Side-chain replacements in a minibinder against an SRPBCC domain protein

The starting design was a helical minibinder of 88 residues, modelled against an SRPBCC domain-containing protein from a Vulcanimicrobiota bacterium.

Target sequence: MTNLQQPAAVPAIVLRRVYNAPRERVFAAWTNPDIAARFLGPGDTKAADITMDVKTGGAYSITMLSPEMGRLVARGTYLEVKAPERLVMTWSWEEDDPADEHESLLSLDFNERNGGTELVLTHEKLASVESRDRHEHGWTMIVDQLGSVVES

Starting binder sequence: GESEFRERFLSALLSVYQSERRRSDLSDKDARRRAFDAIYRAAVELLEEARRRGGSRSADNFVASLFWMNDSKLLRFMEEQLEELRRQ

Predicted starting complex, target first:
């Protein structure tokens, strides 16, 4: 295949939220499968079977159950784990044909804010602007849902 | 209401999907990606218009449940919706 046009850079997703909860609690929500299952499904999608080997080089897998789409799986590898302040992982969706799979990069920074936490979620290297926009919609719901889990 | 929104939304997306099917052989990977992206672009535009008119949590939830997913699931869902319409 010849590409006669350089692809435009796909902008990263960057989301910021402040939670009234310490960093250790917010970080634990992303790294404990039982807690993660409570918020990682946006809207009516439910995160269910989650496995996480939370260390650099460790693998993770998140099975989600969508009322409309059925079973979906996100998976990847942790590239950096620095509790309680930073988590970096690859992110890809399982596809029917593995050749359709696309690997992207998810980073979470947990910054101290007067006893609370500022989460900065960065998701980059998405396949297209359209893919970026749809992922941003889902992440926006997830980070809002996270508040209900960590602030009570 | 919410049922009417869902029907209008799906109808608009199915129209886009049908156009992509007519333009391209969807056994081709690049054609499938273009079809998915076209459908999602239309969905985002409809959602943003609904938000500008006062927003709807139900519309956000519905869109999230359709688009927090892989490409192959969305296209399969669209085929199933078209087939359901044909059986009626």

The binder's loop between helices 3 and 4 set W68 in a largely hydrophobic pocket that included target P42, W91, W93, W139 and I142. Helix 2 lay against target E130 and R134, while helix 4 reached target E95 and D96. All structures and outcomes here were computed, and none was confirmed by experiment. Each variant was compared with the parent sequence, the best design up to that point.

The first variant was R41→K + N70→M. Binder R41 had formed a salt bridge with target E130, while N70 had rested on target W93 and E95 and hydrogen-bonded to the E94 backbone. Predicted binding was reduced. Lysine only grazed E130, and methionine kept the packing without the hydrogen bond. Either loss could have been responsible.

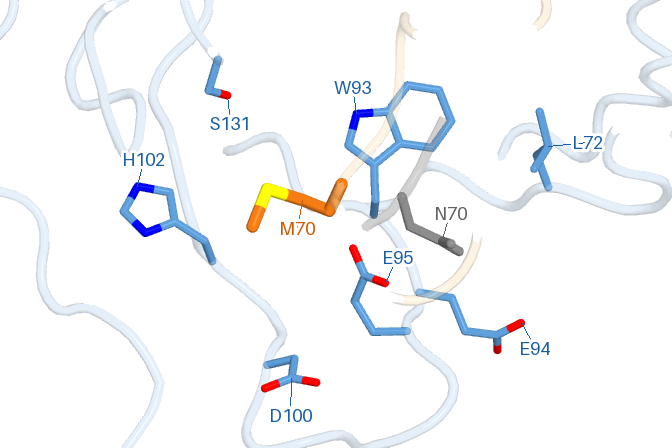
N70→M beside target W93, E94 and E95, with the old side chain gray, the new one orange and target residues blue. Throughout, dashed lines are the polar contacts of just the one model drawn; only those that persist from model to model count as bonds in the text.

E80→R changed a helix 4 residue with no consistent target contact. It came out behind in the prediction. Arginine hydrogen-bonded to the backbone of target E68, but binder D71 lost its backbone bond to target E95 and binder S72 left target D96, probably a poor exchange.

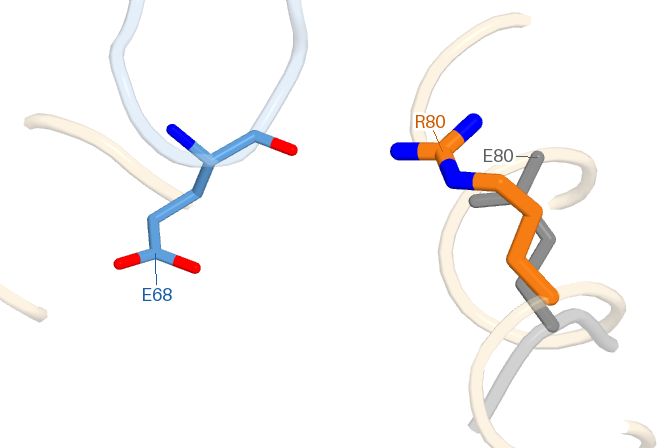
E80→R with target E68.

D60→Y replaced a helix 3 aspartate that made no lasting contact with the target. Predicted affinity was lower. Tyrosine lay against target M141 and nothing was lost, so the contacts leave this unexplained.

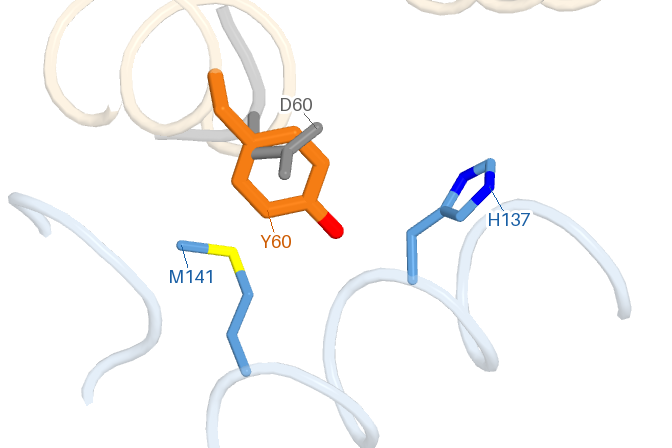
D60→Y near target H137 and M141.

N70→R replaced the loop asparagine beside target W93, E94 and E95. This was predicted to be severely damaging. The binder could not be placed reliably, so a poor fit of the long, charged side chain is only a guess.

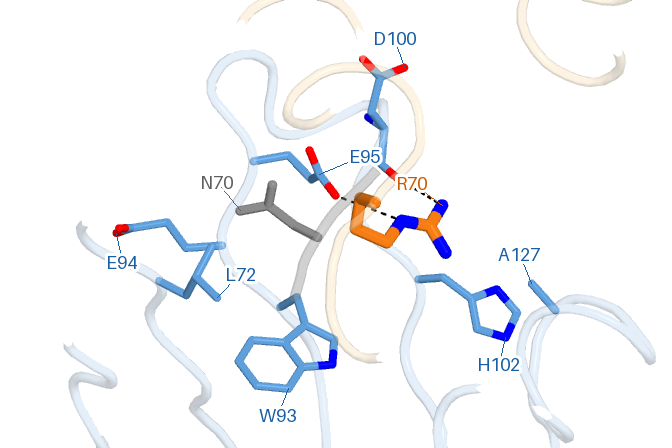
N70→R with target L72, W93, E94 and E95.

D60→W put tryptophan in place of the unengaged helix 3 aspartate. Predicted binding was reduced. Tryptophan found no steady partner, and hydrogen bonds to target E95, A99 and S128 disappeared. Both aromatics having fallen behind, the aspartate may have served the binder's own structure.

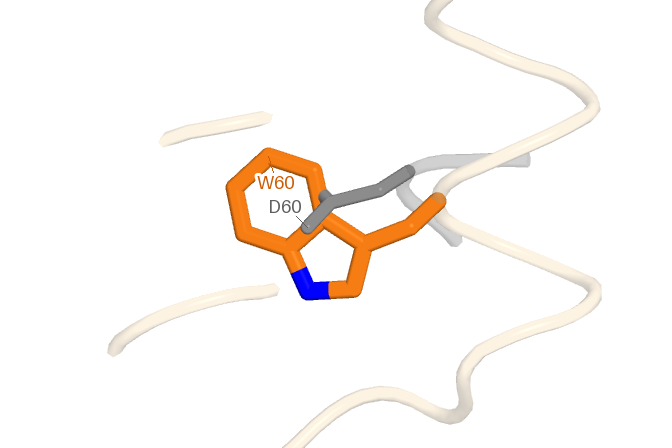
D60→W with the old binder laid onto the new pose and no target residue close enough to draw.

L47→R altered a helix 2 leucine that had no regular contact with the target. Predicted affinity was lower. Arginine merely brushed target H137, and binder K29 lost its hydrogen bond to the target A99 backbone, though neither clearly explains the result.

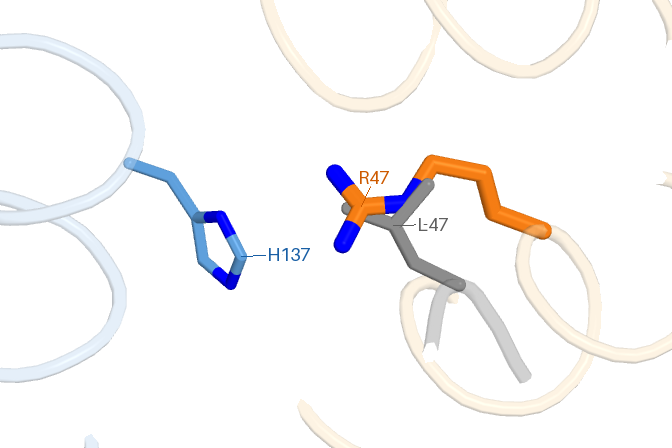
L47→R near target H137.

N70→P replaced the asparagine that packed against target W93 and E95 and bonded to the E94 backbone. It was predicted to be advantageous and was carried into the parent sequence. Proline stayed against W93 without the hydrogen bond, and binder R33 gained contact with target A127. Proline restricts the backbone, so it may have held the loop bearing binder W68 in a suitable shape.

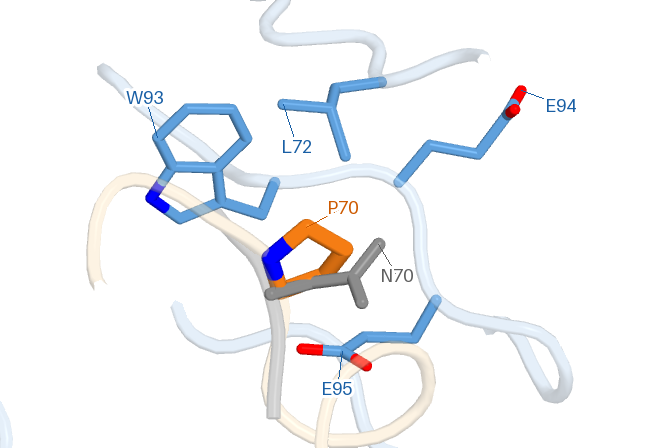
N70→P with target L72, W93, E94 and E95.

D37→N neutralized a helix 2 aspartate that hydrogen-bonded to target S128, lay against the like-charged E130 and formed a salt bridge with R134. The variant came out behind in the prediction. Asparagine hydrogen-bonded to E130 and R134, but the salt bridge was gone, as was that between binder R41 and target E130. The charge pairs apparently outweighed any repulsion.

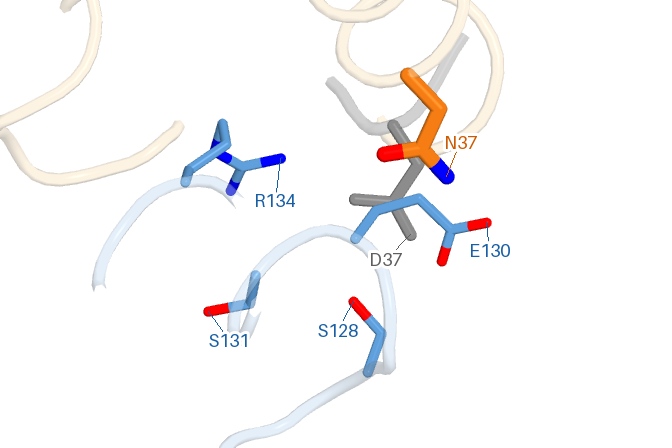
D37→N among target S128, E130, S131 and R134.

F77→I changed a helix 4 residue resting on target M69. Predicted binding was essentially unchanged, and the parent sequence was retained. Isoleucine covered the same methionine, suggesting that an aromatic ring was unnecessary.

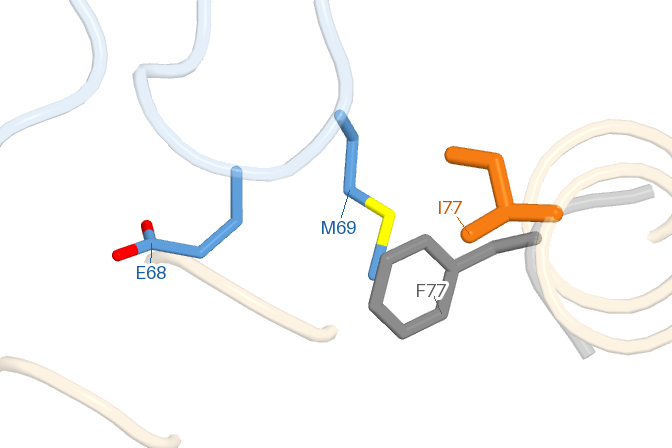
F77→I with target E68 and M69.

R33→Q replaced a helix 2 arginine that touched target A127 and sat near the like-charged R134. It was predicted to be tolerated but was not adopted. Glutamine barely reached target S128 and E130, and binder salt bridges to target D100 and E130 were lost. Relief of repulsion may have offset those losses.

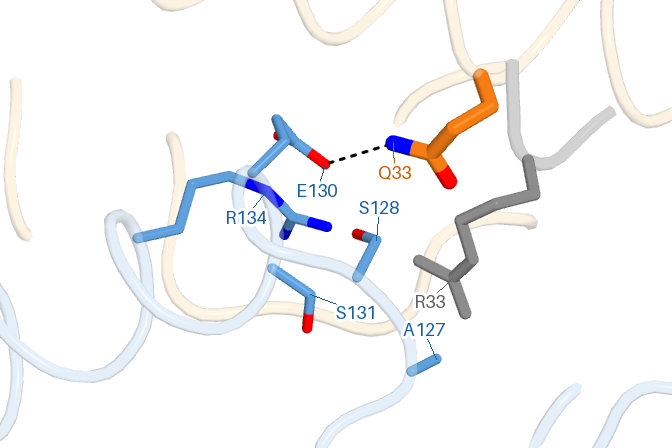
R33→Q near target A127, S128, E130 and R134.

P70→V exchanged the loop proline lying against target W93. Predicted affinity was much lower. Valine still packed against W93 and also touched E95, but helix 2 lost contacts with target D100 and A127. Like methionine, it supplied hydrophobic surface without proline's ring, which points toward backbone geometry as proline's contribution.

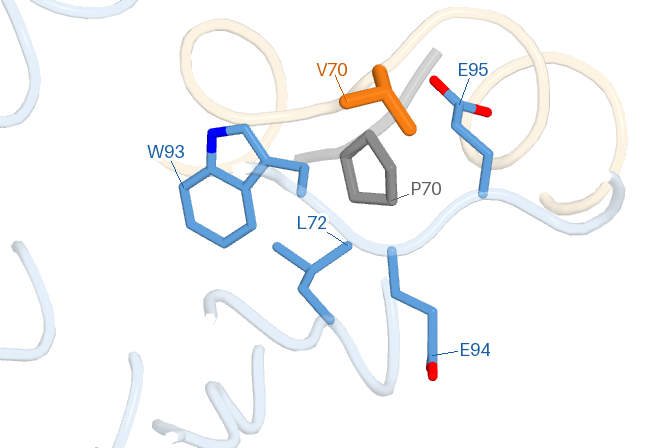
P70→V with target L72, W93, E94 and E95.

F62→Y added a hydroxyl to the helix 3 ring resting on target E68. Predicted binding improved, and this became the parent sequence. Tyrosine made the same contact with no new hydrogen bond. A more polar ring might suit a charged neighbor, but the contacts do not establish why.

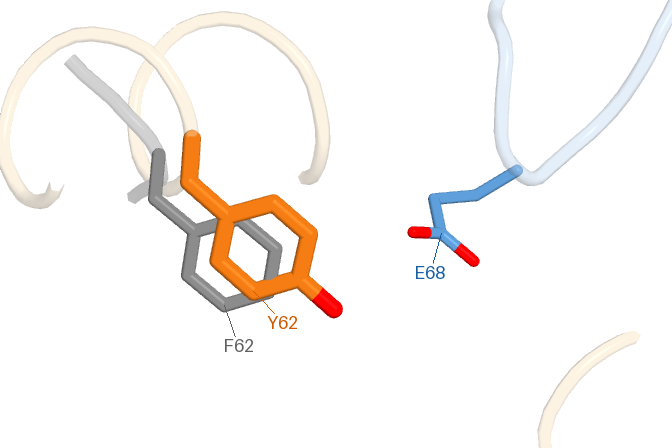
F62→Y beside target E68.

Y40→L replaced a helix 2 tyrosine spanning target E130, D133 and R134. It was predicted to be damaging. Leucine reached only R134, and binder F36 lost its contact with that arginine. Leucine presumably lacked the tyrosine's reach and polar tip.

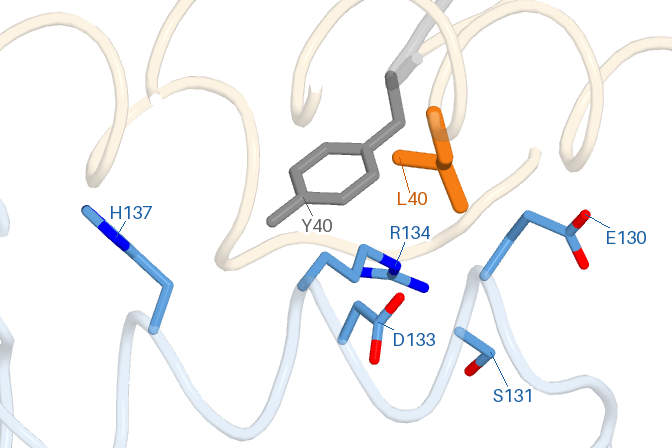
Y40→L with target E130, D133, R134 and H137.

In R41→K + S65→K, the arginine had formed a salt bridge with target E130, while the helix 3 serine had touched target D44 and hydrogen-bonded to the backbone of P42 and T45. Predicted binding was reduced. Binder K65 traded those hydrogen bonds for a salt bridge with target D44, and K41 let go of target E130. Shortening residue 41 or crowding the target loop could each have contributed.

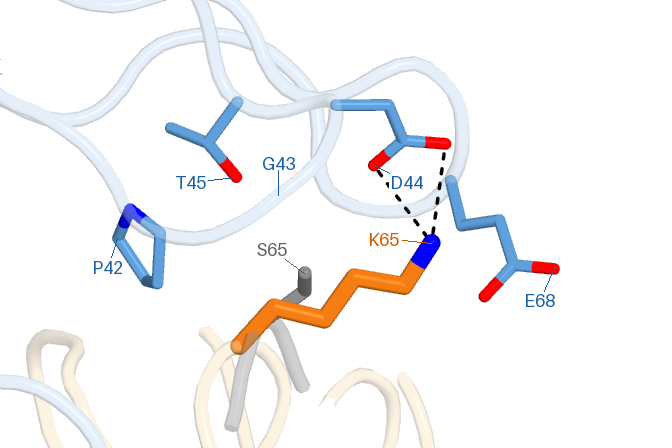
S65→K beside target P42, G43, D44 and T45.

F36→H + A64→V changed a helix 2 residue lying on target R134 and a helix 3 residue touching target H137 and M141. The pair came out ahead in the prediction and entered the parent sequence. Histidine kept the packing and added a hydrogen bond to R134, while valine extended its contacts to target P42. Better polar matching, fuller packing or both could account for the gain.

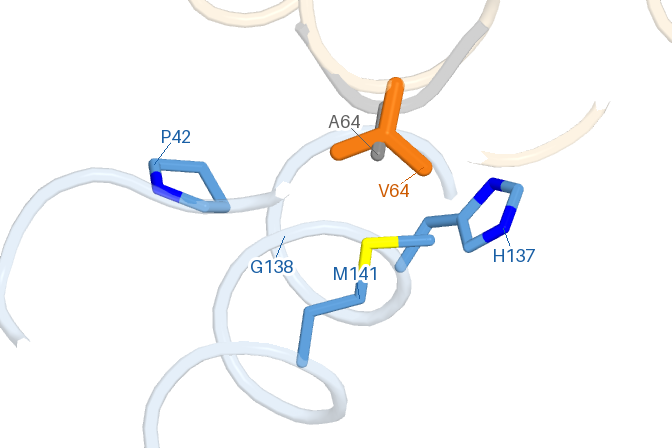
A64→V among target P42, H137, G138 and M141.

Y40→F removed the hydroxyl from the tyrosine lying across target E130, D133 and R134. Predicted affinity was lower. Phenylalanine kept those contacts and added target H137, so lost packing was not the explanation. Leucine also lacked the hydroxyl, which may suit this charged surface even without a steady hydrogen bond.

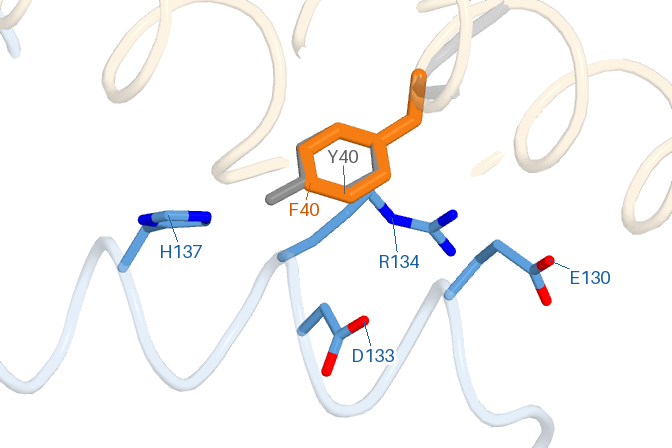
Y40→F with target E130, D133, R134 and H137.

The best design combined F36→H + F62→Y + A64→V + N70→P. It came out far ahead of the starting design in the prediction, with a confidently modelled interface.

Final binder sequence: GESEFRERFLSALLSVYQSERRRSDLSDKDARRRAHDAIYRAAVELLEEARRRGGSRSADNYVVSLFWMPDSKLLRFMEEQLEELRRQ

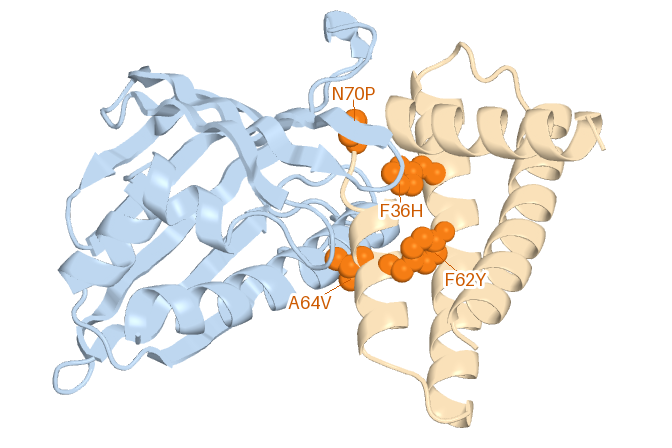
The final complex, with the target pale blue, the binder pale orange and side chains that differ from the start as orange spheres.

The predictions favored a binder with W68 in the target's hydrophobic pocket and proline at 70 against target W93. Binder W68 was never replaced, so its importance rests on its contacts alone, as does that of D71, S72 and R76 around target E95 and D96. The target's charged E130–R134 surface favored aspartate at binder position 37 and tyrosine at 40. Tyrosine was also preferred at 62, beside target E68, while either phenylalanine or isoleucine served at 77. Histidine at 36 and valine at 64 were supported only as a pair, and the case for keeping R41 and S65 also rested on combined replacements.

The predictions argued against valine or arginine at 70 most strongly, and also against neutralizing 37, stripping the hydroxyl from 40, or placing aromatics at 60 and arginines at 47 or 80. An added contact at the edge of the interface did not by itself improve predicted binding.